Mutating a nanobody against a NifU N-terminal domain protein

Our target was the NIF system FeS cluster assembly NifU N-terminal domain-containing protein from Pseudomonadota, with this sequence: MFSMGYSLEVQQRFHSPQRVGEFAAGTPGLVTGEAEDRTLNVWVRVQVQVVGTVIRSVRYRVFGCPHMLAAAGWVAEALQGRESHTMRELDVHEMREILDAPVEKLGKLLVLEDALQACWQAHFVSAQAQKGS

Our starting binder was this nanobody, numbered sequentially rather than by an antibody scheme: QVQLAESGGGLVQAGGSLRLSCAASGRTEGILFMGWFRQAPGKERDFVAGIRLDSGIIYYADSVKGRFTITRDNYKNTLYLQMDSLKPEDTAVYYCKGNVLDPLGNLYSGVWGQGTLVTVSS

This is the structural model for those sequences.
């Protein structure tokens, strides 16, 4: 039996993480969302570059278990090329199903969802300011 | 600033029932998720059950599915966990967790209650 706590999807993403990092300060269209839960030992930051209403690129950093690294990588992949409102539409149900993660660990995935909500809020505020000008 | 307060824990025999309550107070209008976690001695704090308030989607851990039921009273800002057919392995401190989006757009993660002890004797 291979790793009891990790599906093949999680193992593959954990061992070869993609899109880890951050964008340079001042990158046009950049929004940042960050969330932490010290009780669950999770910190995550997601940066999304939006051009018009389309997500061009996504970068992230994570402190947490392999489920968290795999989830953040999947989110970064899933968001690229999508409409910006997708930031608030990816949820823990989708993350858990793709990663085949135990529901008992869903609480860590909720922190990633919080980071995405923060990205959406930053984007919404920015979009409203541009509309009003 | 949201405070969460759990109640309803206690000692019960295997096969028995308890109902836990989590009352939210303070700036509750931006709560996006509320849920129950539990922690047995020496273990991680594991998800038990929760609800996304914007969609109404409810999640249950596999170990409690069919035995535990979440309900919510929106007017009282209270989440309930009905625990039936309790087993000794359900013994833990049960914690309520929420998040909250304030009107300024700040998201507060990791809003936790103080916990309520549930002990299930065999």
């Amino acid at each position: 039996m291979f790793s009891m706590g990790y599906s093949l999807e999680v193992q593959q993403r954990f061992h070869s993480p993609q899109r880890v990092g951050e964008f340079a300060a001042g990158t046009p269209g950049l929004v940042t969302g960050e969330a932490e839960d010290r009780t669950l030992n999770v910190w995550v930051r997601v940066q999304v570059q939006v051009v018009g209403t389309v997500i061009r690129s996504v970068r992230y950093r994570v402190f947490g278990c392999p489920h968290m690294l795999a989830a953040a990588g999947w989110v970064a992949e899933a968001l690229q090329g999508r409409e910006s409102h997708t930031m608030r539409e990816l949820d823990v149900h989708e993350m858990r199903e793709i990663l085949d993660a135990p529901v008992e660990k869903l609480g860590k995935l909720l922190v990633l969802e919080d980071a995405l909500q923060a990205c959406w809020q930053a984007h919404f505020v920015s979009a409203q300011a541009q509309k009003g000008s | 600033q949201v405070q969460l307060a759990e109640s309803g824990g206690g000692l019960v025999q295997a096969g028995g029932s308890l109902r836990l309550s989590c009352a939210a107070s303070g700036r509750t209008e931006g709560i996006l998720f509320m849920g129950w976690f539990r922690q047995a001695p020496g273990k991680e704090r594991d998800f038990v059950a929760g609800i996304r308030l914007d969609s109404g989607i409810i999640y249950y851990a596999d170990s409690v599915k069919g035995r535990f039921t979440i309900t919510r009273d929106n007017y009282k800002n209270t989440l309930y966990l009905q625990m039936d057919s309790l087993k000794p392995e359900d013994t833990a401190v049960y914690y309520c967790k929420g998040n909250v989006l304030d009107p300024l757009g700040n998201l507060y993660s990791g809003v936790w209650g103080q916990g309520t002890l549930v002990t299930v004797s065999s």

Every structure and binding effect I describe was predicted by computer, not measured.

The first candidate, L107→K in CDR3, probably bound more strongly than the starting design. The leucine had rested against target D114, whereas the lysine formed salt bridges with target E34 and E36. Matching that acidic strand with a positive charge apparently outweighed losses elsewhere, including a hydrogen bond from binder S109 to target D114. This became the incumbent, the best design so far and the basis for further mutations.

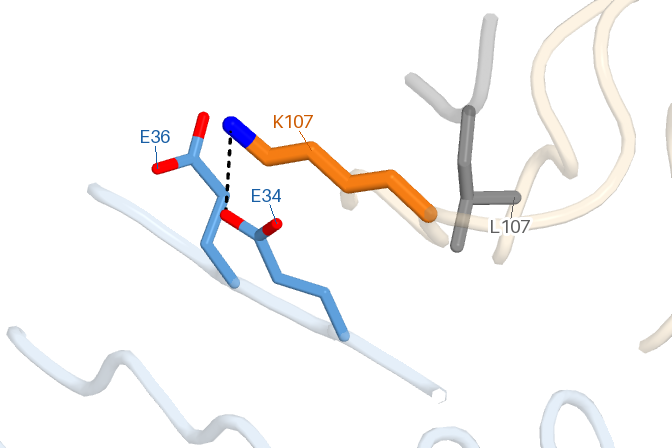
Here is L107→K near target E34 and E36, with the old binder laid onto the new pose, the old side chain gray, the new one orange and the target residues blue. Throughout, dashed lines are the polar contacts of just the one model drawn; the text goes by what most predictions agree on, which may be fewer bonds.

As for G110→A, also in CDR3, the candidate was predicted to bind much like the incumbent, which stayed. Alanine preserved the backbone hydrogen bond to target E36 and leaned on target D37, while binder K97 lost its packing there. It looked like an even trade.

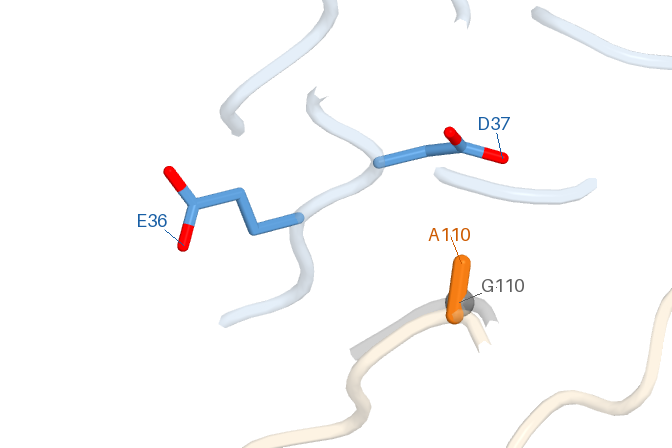
This is G110→A beside target E36 and D37.

My reading of the prediction was that L32→Y, in CDR1, weakened binding. The leucine had no stable contact in the incumbent, and the tyrosine only grazed target E113 and D114. Meanwhile binder R52 lost its salt bridge to target D114, so the bulky ring may have disturbed its neighbors for little return. Leucine stayed.

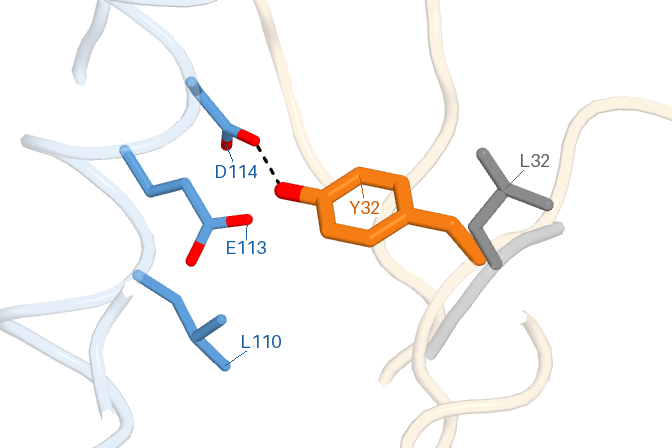
L32→Y appears with target L110, E113 and D114, the old binder laid onto the new pose.

With Y59→H/K107→N/Y108→K, the modelled association deteriorated sharply. In CDR2, histidine 59 traded contacts with target V92, H93 and L110 for target L106. In CDR3, asparagine 107 gave up the salt bridges to the acidic strand. Binder Y108 had nestled against target A35, D114, Q117 and A118, and lysine lost all of that, along with a backbone hydrogen bond to target E34. I could not divide the blame among the mutations, and none was kept.

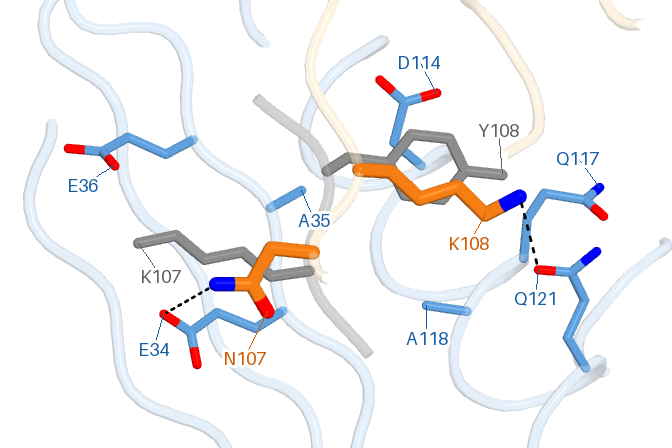
Y108→K/K107→N is shown among target E34, A35, E36, D114, Q117, A118 and Q121.

For L32→V/L101→W/G110→L versus the incumbent, the predicted advantage went to the incumbent by a wide margin. Valine 32 had no lasting contact, while tryptophan 101 in CDR3 gained packing against target A118 and Q121. The binder's new leucine 110 pressed on target D37 but lost the backbone hydrogen bond to target E36. I suspected that loss, although the mutation was not tested alone.

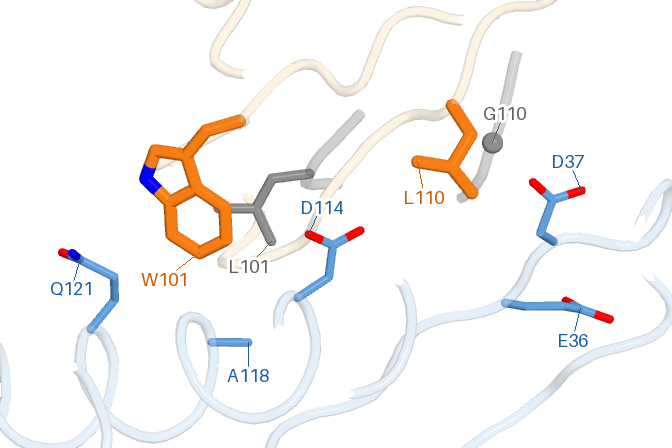
Here is G110→L/L101→W with target E36, D37, D114, A118 and Q121.

Next came Y59→G, and the result was predicted to be a far looser binder than the incumbent. No reliable pose emerged, so I could not inspect new contacts. Glycine removed the ring that had covered target V92, H93 and L110, which suggested that this largely nonpolar patch needed a substantial side chain nearby. Tyrosine stayed.

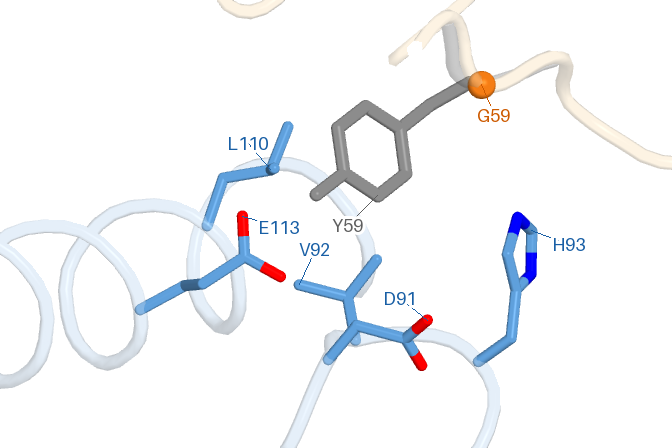
Y59→G is laid onto the earlier pose, beside target D91, V92, H93, L110 and E113.

The G110→V candidate probably bound much less strongly, and it was dropped. Like leucine, valine met target D37 but lost the backbone hydrogen bond to target E36, and binder K107 also lost its salt bridge to that glutamate. Since alanine had been tolerated, I inferred that larger side chains here pushed CDR3 away from the target's strand.

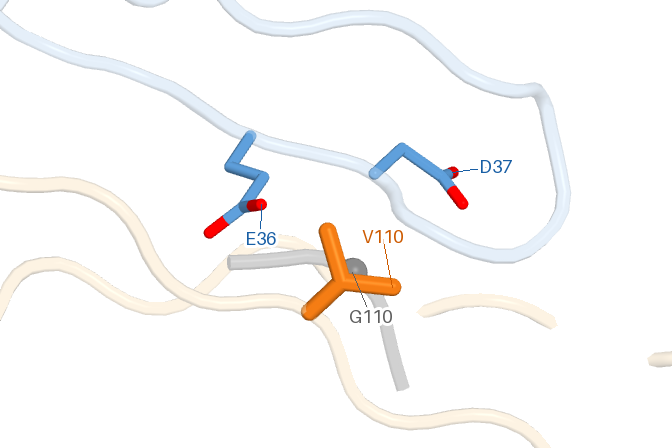
This view shows G110→V with target E36 and D37.

As for Y108→F, the candidate was predicted to bind more tightly and became the incumbent. Phenylalanine kept the backbone hydrogen bonds to target E34 and E36 and the packing against target A35, D114, Q117 and A118. The contacts therefore did not explain the gain. Perhaps it helped to remove a hydroxyl, which is costly to bury without a partner.

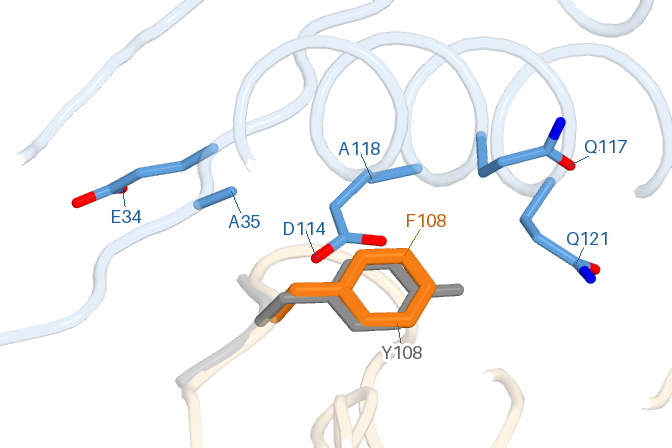
Y108→F sits among target E34, A35, D114, Q117, A118 and Q121.

My reading of the prediction was that F33→Y/K97→L/F108→I greatly weakened binding. Tyrosine 33 in CDR1 still lay against target L110. But leucine 97, at the base of CDR3, could not replace the salt bridge to target D37, and isoleucine 108 no longer reached target Q117, although its backbone bonds held. Either the lost charge or the lost ring could have mattered, and the incumbent stood.

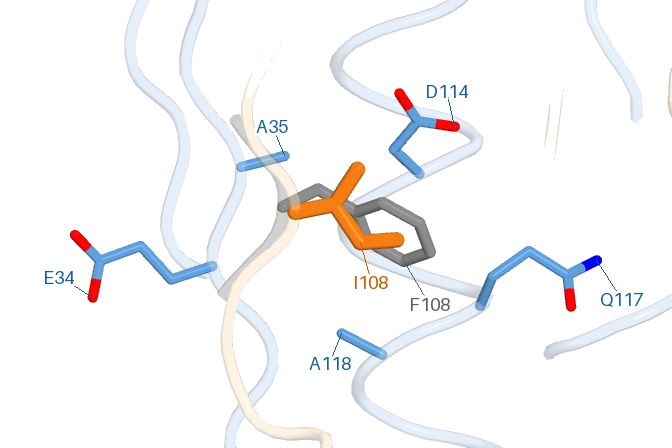
F108→I is drawn with target E34, A35, D114, Q117 and A118.

With I57→K/N99→A/L101→Y, the modelled association seemed to improve. In CDR2, isoleucine 57 had made no regular contact, whereas lysine found a salt bridge to target D91. In CDR3, alanine 99 surrendered a hydrogen bond to target D114, while tyrosine 101 settled onto target A118 and Q121, which leucine had only brushed. Binder N106 also gained hydrogen bonds to the backbone of target T32 and A118. The added charge pair and broader ring plausibly helped, but the credit belonged to the set, and all three mutations entered the incumbent.

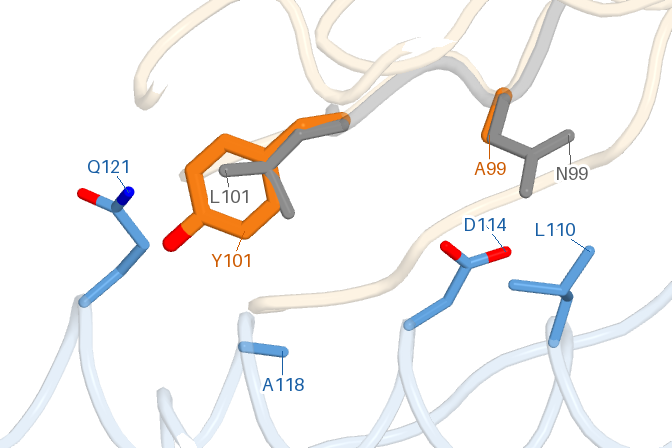
Here is L101→Y/N99→A with target L110, D114, A118 and Q121.

For F33→L/A99→P/S109→G versus the incumbent, the computed advantage lay heavily with the incumbent. The contacts hardly said why. Leucine 33 still touched target L110, proline 99 made fuller contact with target D114, and glycine 109 skimmed target E36 as serine had. Proline restricts a backbone and glycine loosens it, so CDR3 may have held its shape less well, though the lost ring at 33 could also have counted.

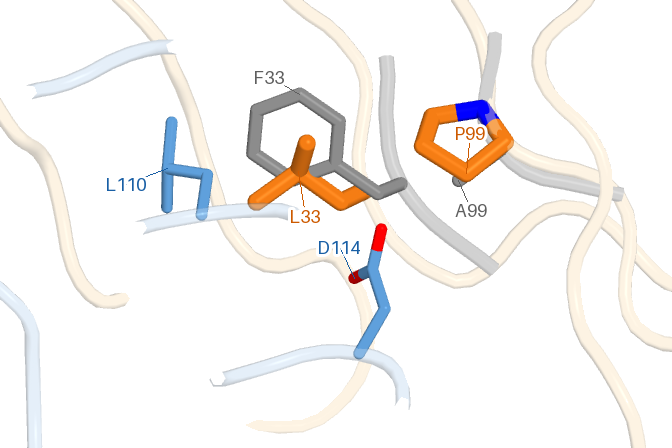
F33→L/A99→P appears beside target L110 and D114.

Then came Y59→R, which gave a binder predicted to be about as tight as the incumbent. By now the tyrosine lay against target V92, L110 and E113 and hydrogen-bonded to that glutamate. Arginine instead bridged to target D91 and E113 and rested on target H93. Charge pairing apparently made up for lost packing, which glycine could not have done. The incumbent kept its tyrosine.

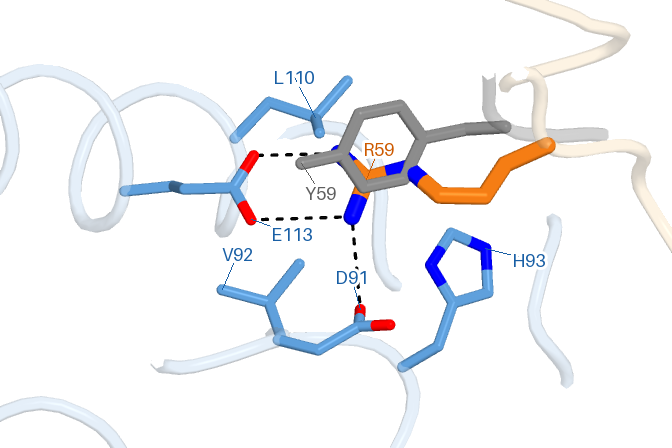
This is Y59→R among target D91, V92, H93, L110 and E113.

The K97→D candidate probably bound far less strongly and was discarded. The lysine had paired with target D37, and the aspartate variant yielded no trustworthy pose. My inference was that reversing the charge turned an attraction into a repulsion. Losing the same salt bridge could also have hurt the earlier candidate with leucine here.

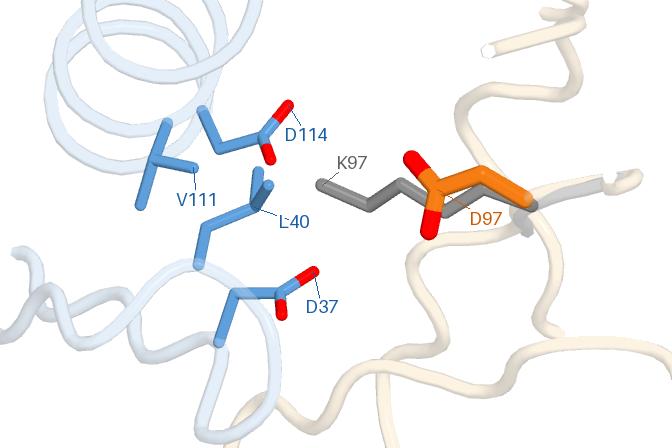
K97→D is laid onto the earlier pose, near target D37, L40, V111 and D114.

As for G30→S in CDR1, the candidate was expected to bind about as well as the incumbent. Neither glycine nor serine engaged the target consistently, which fitted the lack of effect, and the mutation was not carried forward.

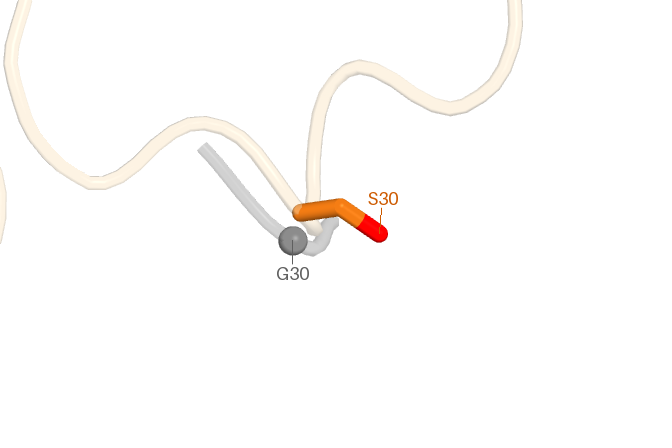
G30→S is shown with no target residue close enough to draw.

My reading of the prediction was that D54→R, in CDR2, left binding essentially unchanged. The aspartate had only grazed target Q117 and Q121, while arginine made a hydrogen bond to the latter. Such a bond may earn little when it competes with water, and the incumbent remained.

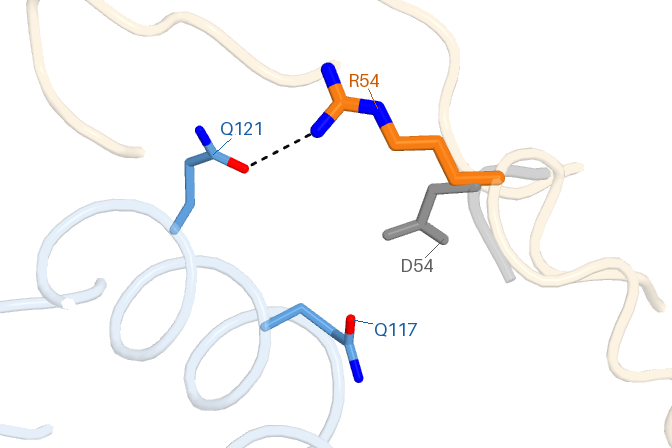
Here is D54→R beside target Q117 and Q121.

The best design overall carried I57→K/N99→A/L101→Y/L107→K/Y108→F. It had a confidently modelled interface and was predicted to bind far better than the start. Its sequence was: QVQLAESGGGLVQAGGSLRLSCAASGRTEGILFMGWFRQAPGKERDFVAGIRLDSGKIYYADSVKGRFTITRDNYKNTLYLQMDSLKPEDTAVYYCKGAVYDPLGNKFSGVWGQGTLVTVSS

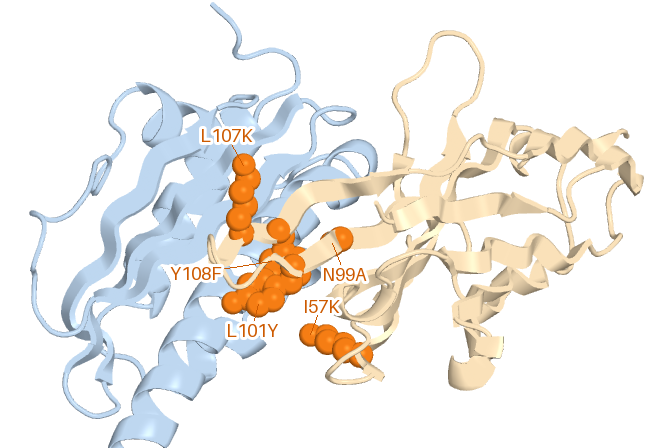
The whole final complex shows the target in pale blue, the binder in pale orange and the side chains that differ from the start as orange spheres.

So what did this target want from a binder? The predictions favored positive charges facing its acidic residues: binder K107 at target E34 and E36, and binder K97 at target D37. Binder K57 at target D91 and binder R52 at target E113 and D114 fitted that pattern, though neither was tested alone. They also favored a CDR3 backbone paired with the target strand at E34 and E36, with phenylalanine at binder position 108 and nothing larger than alanine at 110.

Around that core, the favored design placed binder F33 on target L110 and binder Y101 on target A118 and Q121, while binder position 59 accepted tyrosine or arginine. Framework F37, F47 and W112, never mutated, covered the target's leucines. The things to avoid, by these predictions, were an acid at binder position 97, bulk at 110, glycine at 59 and tyrosine at 32. Less certainly, because they came in combinations, so were losing the ring at 108 and placing proline at 99 or glycine at 109.